Nanobody variants against a plant SSRP1 domain

The target was the N-terminal PH domain region of a flowering-plant SSRP1/POB3 protein, a subunit of the histone chaperone FACT. Its site centred on a group of β-strands and neighbouring loops, approached by a nanobody (VHH).

Target sequence: MLCLVAMEIRGRKNPGQLKIFSGGILWKKQGGGKAVEVDKADIVGVTWMKVPKTNQLGVQIKDGLYYKFIGFRDQDVTSLTNYFQNTCGLTPAEKQLSVSGRNWGEVDLSGQ

Starting nanobody: EVQLVESGGGLVQAGGSLRLSCVASGIIVSKSVLAWYRQPPGNERDWVATIHGGRLAYADSVKGRFTVSRDNAKNTLYLQMNSLEPEDTATYYCWDMTNDIWGQGTLVTVSS

Co-folded model of the target and the binder:
Amino acid sequence: MLCLVAMEIRGRKNPGQLKIFSGGILWKKQGGGKAVEVDKADIVGVTWMKVPKTNQLGVQIKDGLYYKFIGFRDQDVTSLTNYFQNTCGLTPAEKQLSVSGRNWGEVDLSGQ
Amino acid sequence: EVQLVESGGGLVQAGGSLRLSCVASGIIVSKSVLAWYRQPPGNERDWVATIHGGRLAYADSVKGRFTVSRDNAKNTLYLQMNSLEPEDTATYYCWDMTNDIWGQGTLVTVSS
């Protein structure tokens, strides 16, 4: 499985591609020069964050390293969640943030 | 909004024990990826432990001495610290990986 996603480094987005395989995950920077390989056995925490246009994956590694990947489509979330559950025994924790700029708490008529 | 509040820090003699608490609001502790970090005086923050579902992970320097747990009814994360050493002196922080939110910290001082 191959995803075109950025990795966040010191608050900056670095475009690249993420490959998922039986041994873990590999991210390569677009244009070369950087790659990050993560062994599945080293993964200690996984999260999803849904933002207005995309999904973000957080991966914590033993020894405290943390990687954030940005730009996943909704269908990628399903496939990767299955991967982490089946391969790593971890169900990603999910949190959704609203950034719409409207106050949804003042009116909610969706149920009626 | 997510808020984390650490407590339970203090002065303790070497060989002693201490339990830290991290009370959470705006999240459900049992459904979150949570970690303890510590910052020794004049040093960077170091990873201590992560809890993700039923998976616990510890830094090598604290394995066998520190135990992470949670109380879902109180929405609280704990760090039980045993066999404390002066090198454990630090400000201890609770971290919510999903929201990237830190507590304010609680100071632990271990005297010889």

Numbering is sequential along each chain, not an antibody scheme. All structures and binding outcomes were computed, with no experimental support.

Initially, binder CDR2 lay against target V44 to V46 and L90, and CDR3 against target G45 to T47, G58 to Q60, Y66 and K95. Binder framework residues Y37 and W47 met target Q60 and the K62 to G64 turn. Each trial changed the best nanobody so far, called the working design.

1. T98A+N99L changed CDR3, where binder T98 touched target T47 and K95, and N99 touched K95. The predicted outcome for target engagement was an improvement, and both changes were kept. A98 preserved the old contacts, L99 added target M49, and binder S32 gained a hydrogen bond to K95. Leucine plausibly suited the nonpolar methionine, although neither change was isolated.

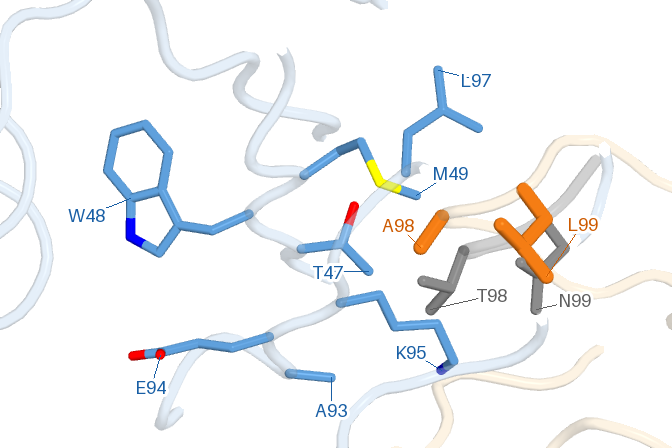
T98A+N99L near target T47, M49 and K95, with old side chains gray, new ones orange and target residues blue. Each close-up shows one of several predicted models, with close polar atoms joined by dashes; some don't hold up in repeat predictions, and the text doesn't count them.

2. S32T+L99K replaced the CDR1 serine bonded to target K95 and the leucine against target M49 and K95. The predicted effect on binding was strongly negative. No reliable pose emerged; repulsion between the new lysine and K95 was one possible cause.

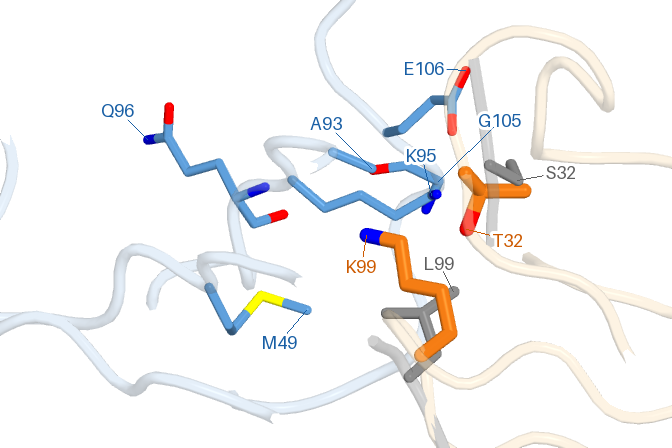
S32T+L99K laid onto the earlier pose, near target M49 and K95.

3. H52Q+R55N changed CDR2. Binder H52 packed against target G45, V46 and L90 and hydrogen-bonded to the V46 and T91 backbone; R55 touched L90 and bonded to the I43 and C88 backbone. Predicted affinity diminished sharply versus the working design. Q52 kept the hydrogen bonds without the packing, N55 kept only the L90 contact, and binder V33 left target T47. Both the ring's shape and arginine's reach may have mattered.

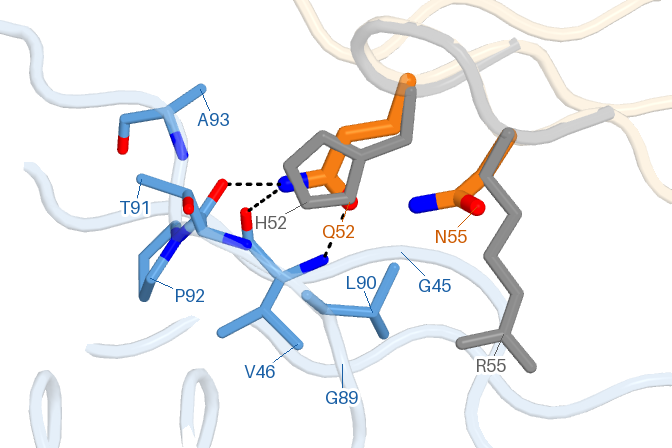
H52Q+R55N near target G45, V46, L90 and T91.

4. I28T+L99Y replaced a CDR1 isoleucine against target E106 and D108, and the leucine against target M49 and K95. With these changes, predicted affinity climbed, and both were carried forward. T28 kept a backbone hydrogen bond to E106 and added one through its hydroxyl. Y99 extended its packing to target L97 and N103 and bonded to the Q96 and G105 backbone. Binder E1 and V2 also formed backbone bonds with target W104 and N103. Better engagement of this loop was the likely benefit.

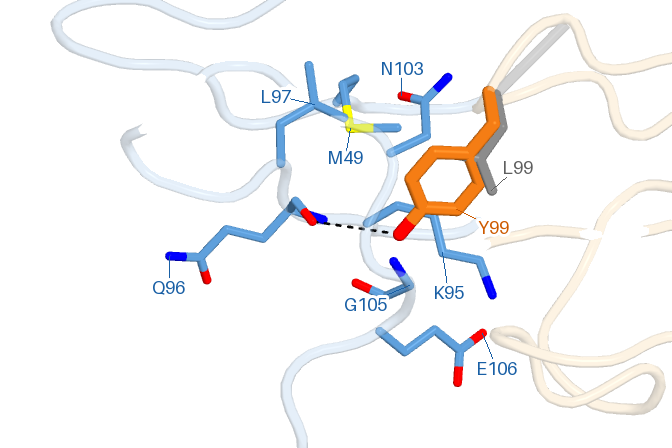
L99Y near target M49, K95, L97, N103 and G105.

5. M97L+D100N changed CDR3, where binder M97 covered target G45 to T47, G58 to Q60 and Y66, and D100 had no steady contact. The predicted outcome was an improvement, and both changes were kept. Leucine retained all but V59, N100 packed against Y66, and binder Y37 and W95 gained packing on target G64 and Q60, respectively. A less flexible side chain, removal of a charge, or both may have helped.

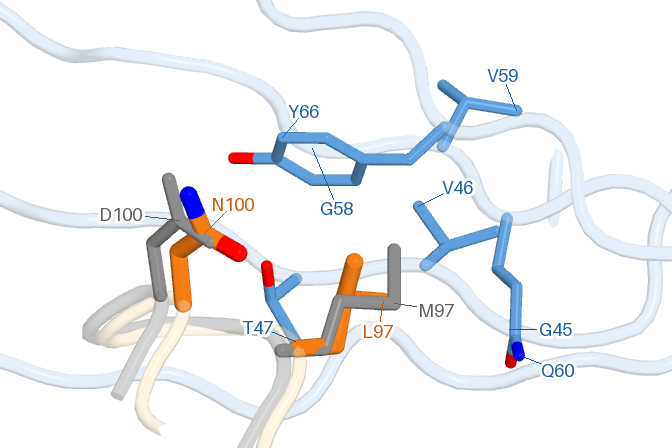
M97L+D100N near target T47, G58, Q60 and Y66.

6. G26A+L97F replaced a CDR1 glycine, backbone-bonded to target E106, and the leucine on the central strands. The predicted effect on binding was negative. F97 gained target V59 but lost G45 and V46. Binder positions 26 and 28 lost their bonds to E106, and V2 its bond to target N103. Either a poorly fitting ring or a disturbed CDR1 backbone could have been responsible.

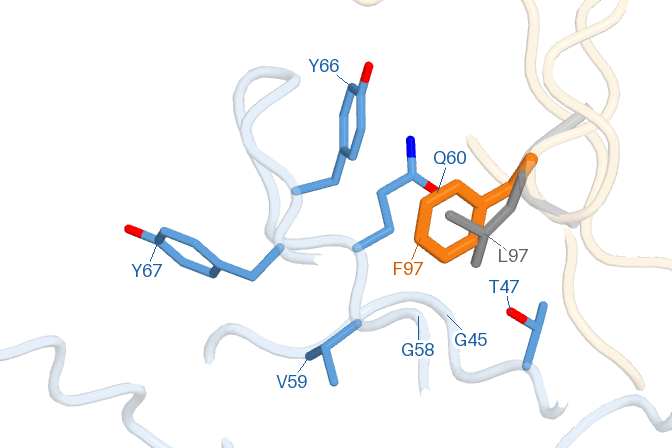
L97F near target T47, G58, V59, Q60 and Y66.

7. I27H+Y99H replaced a CDR1 isoleucine that grazed target E106 and the tyrosine against target M49, K95, L97 and N103. Predicted affinity fell far below that of the working design. The pose was uncertain, but the smaller, more polar histidine may have covered tyrosine's patch poorly.

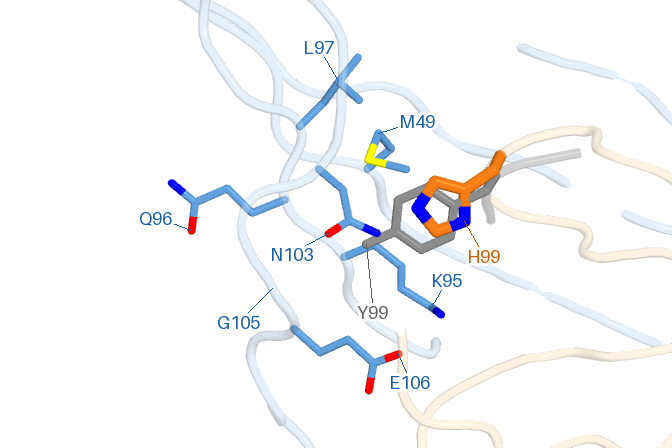
Y99H near target M49, K95, L97 and N103.

8. T28I+L97Q replaced the threonine bonded to target E106 and the leucine over target G45 to T47. With this pair, predicted affinity dropped steeply. No dependable pose was found. Binder I28 had been tolerated earlier, so suspicion fell more on placing a polar amide in a packing position.

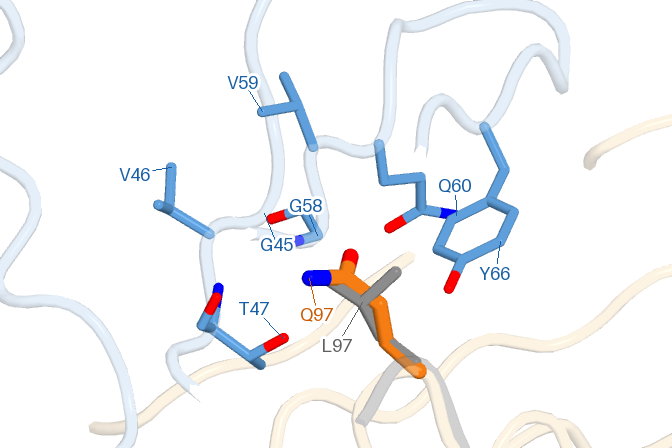
L97Q laid onto the earlier pose, near target G45, T47, G58 and Y66.

9. H52F+L97Y replaced the histidine bonded to the target V46 and T91 backbone, and the central leucine. The predicted outcome was a large loss. The complex could not be placed reliably. Phenylalanine could not supply histidine's hydrogen bonds, and tyrosine may have crowded the strands.

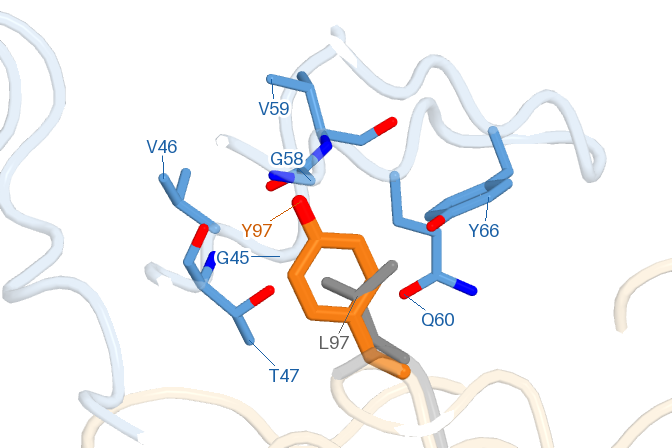
L97Y laid onto the earlier pose, near target T47, G58, Q60 and Y66.

10. G26N+L97V again replaced the glycine bonded to target E106 and the central leucine. The predicted effect on binding was negative. N26 made no steady contact, V97 reached only target T47 and Y66, and binder W95 lost target Q60. Valine appeared too short, although losing glycine may also have contributed.

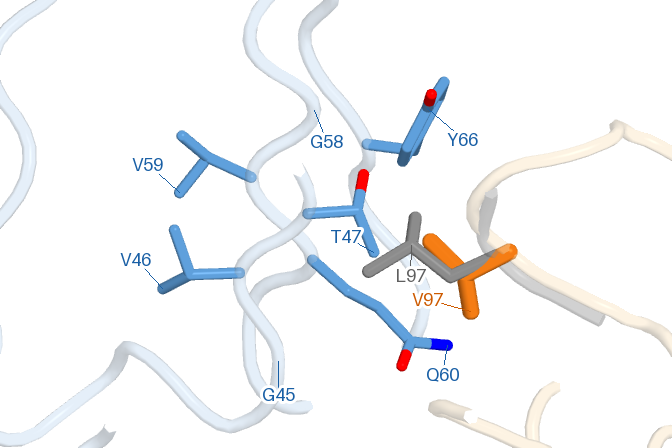
L97V near target G45, T47, Q60 and Y66.

11. T28H+S32W replaced the CDR1 residues hydrogen-bonded to target E106 and K95, respectively. Predicted affinity diminished greatly versus the working design. No trustworthy pose resulted; the rings may have been too bulky for positions held by small hydroxyl residues.

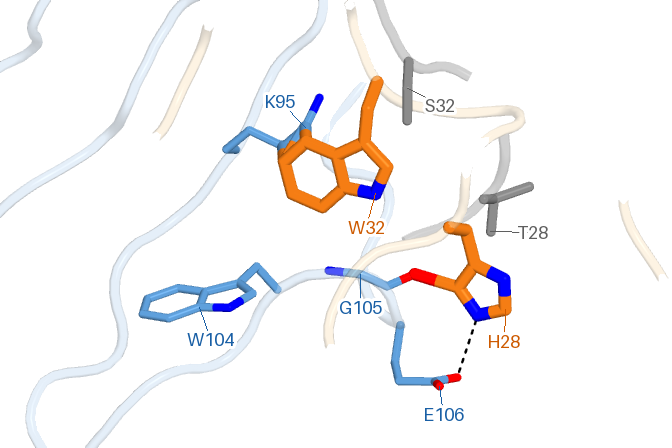
T28H+S32W near target K95 and E106.

12. H52Q+Y99N replaced the histidine against target G45, V46 and L90, and the tyrosine against target M49, K95, L97 and N103. With both in place, predicted affinity fell sharply. The pose was unresolved. Position 52 had lost packing as glutamine in trial 3, and asparagine probably lacked tyrosine's reach.

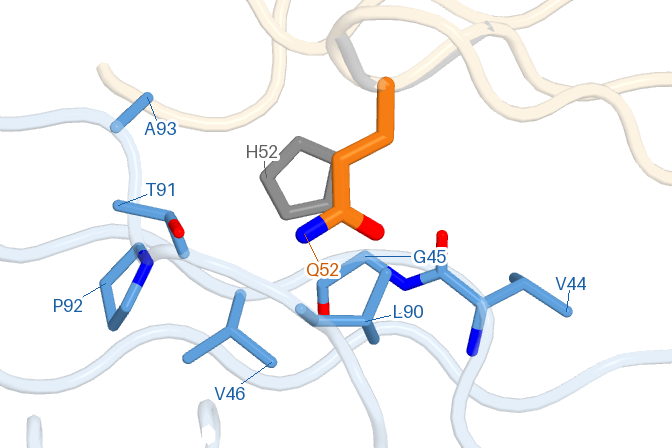
H52Q laid onto the earlier pose, near target G45, V46, L90 and T91.

13. T50R+R55E changed CDR2, where binder T50 touched target V44 and bonded to Q60, and R55 now bonded to the target G89 backbone beside L90. The predicted outcome was a severe loss. No credible pose remained. Arginine may have overfilled position 50, and glutamate could not donate a hydrogen bond to a backbone carbonyl.

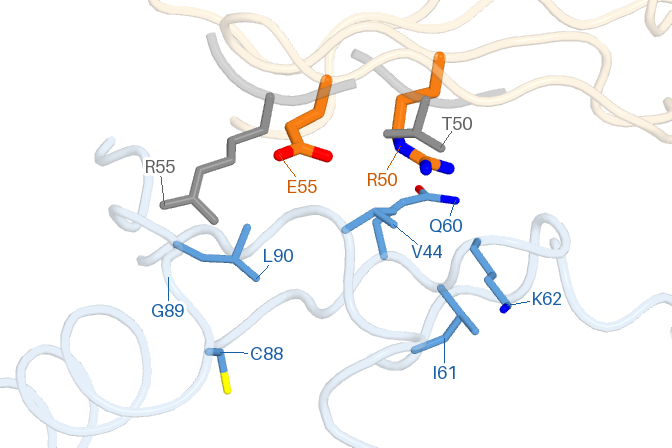
T50R+R55E near target V44, Q60, G89 and L90.

14. L97F+A98S replaced the central leucine and the alanine against target T47 and K95. The predicted effect on binding was strongly negative. No reliable pose emerged. Binder F97 had allowed one in trial 6, and a hydroxyl at position 98 had done so at the start, so the contacts did not explain the size of the loss.

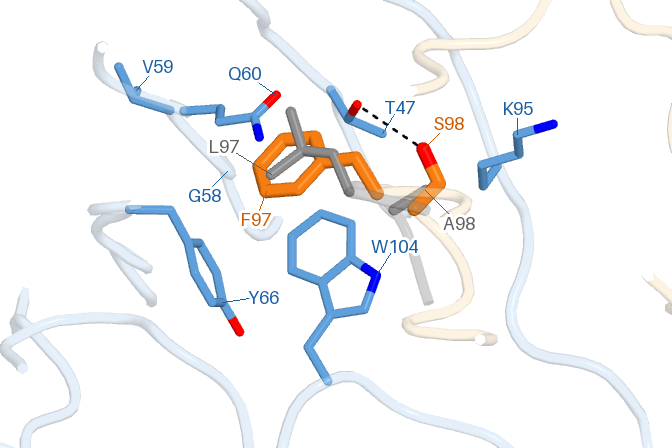
L97F+A98S near target T47, Q60, Y66 and K95.

15. H52W+L97Y replaced the histidine beside target V46 and L90, and the leucine beside target G58 and Y66. Predicted affinity ended far below that of the working design. The pose was uncertain, as in trial 9; excess bulk at either position was a plausible cause.

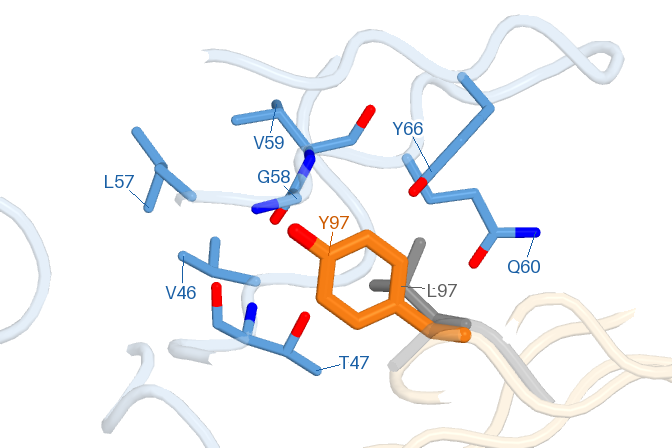
L97Y laid onto the earlier pose, near target V46, T47, G58 and Y66.

16. V33Y+H52V replaced the CDR1 valine on target T47 and the histidine bonded to the target V46 and T91 backbone. With these changes, predicted affinity dropped markedly. No convincing pose was obtained. Valine could not make histidine's hydrogen bonds, and tyrosine may have crowded T47.

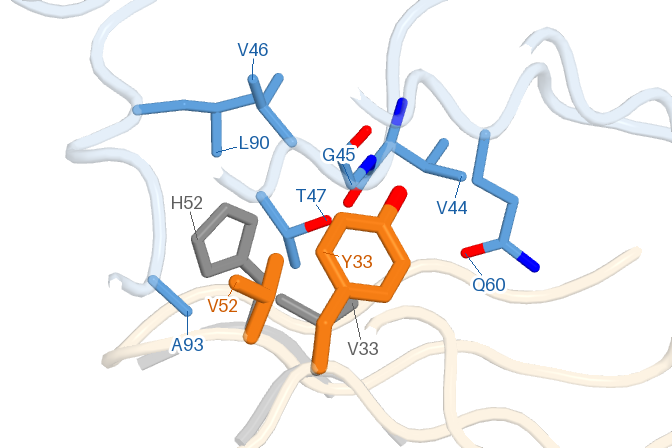
V33Y+H52V laid onto the earlier pose, near target V46, T47 and L90.

The best design was that of trial 5, carrying I28T+M97L+T98A+N99Y+D100N relative to the start. Its predicted binding was far better than the starting nanobody's, and its interface was modelled with confidence. Y99 retained its packing, though not the hydrogen bonds seen in trial 4.

Final nanobody: EVQLVESGGGLVQAGGSLRLSCVASGITVSKSVLAWYRQPPGNERDWVATIHGGRLAYADSVKGRFTVSRDNAKNTLYLQMNSLEPEDTATYYCWDLAYNIWGQGTLVTVSS

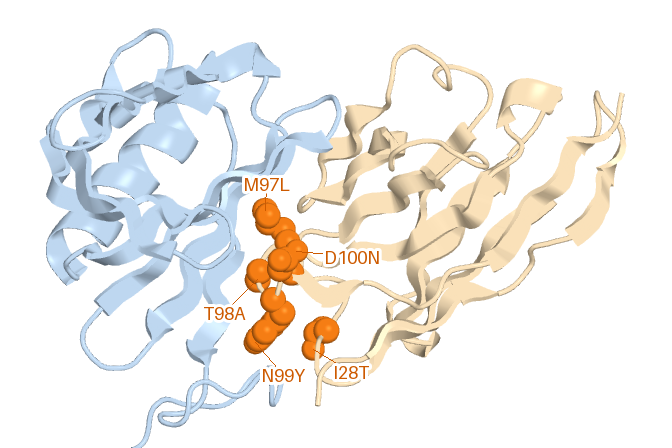
The final complex, with the target pale blue, the binder pale orange and side chains differing from the start as orange spheres.

Because changes came in pairs, preferences at single positions remained inferences. The predictions favored a medium-sized aliphatic side chain, leucine, at binder position 97 over the target's central strands. Beside it they favored a small A98, a broad aromatic Y99 against target M49, K95, L97 and N103, and a neutral N100 against target Y66. In CDR2 they favored H52, which combined packing with hydrogen bonds to the target backbone, a compact T50 at target Q60, and the long donor R55 near target L90. In CDR1 they favored G26 and T28 at target E106, S32 at target K95, and V33 on target T47. Binder Y37, W47 and W95 also supported the interface but were never varied.

The predictions disfavored variants that replaced binder H52 or G26, put aromatic, polar or shorter residues at 97, put lysine or smaller polar residues at 99, or enlarged the small residues at 32, 33 and 50.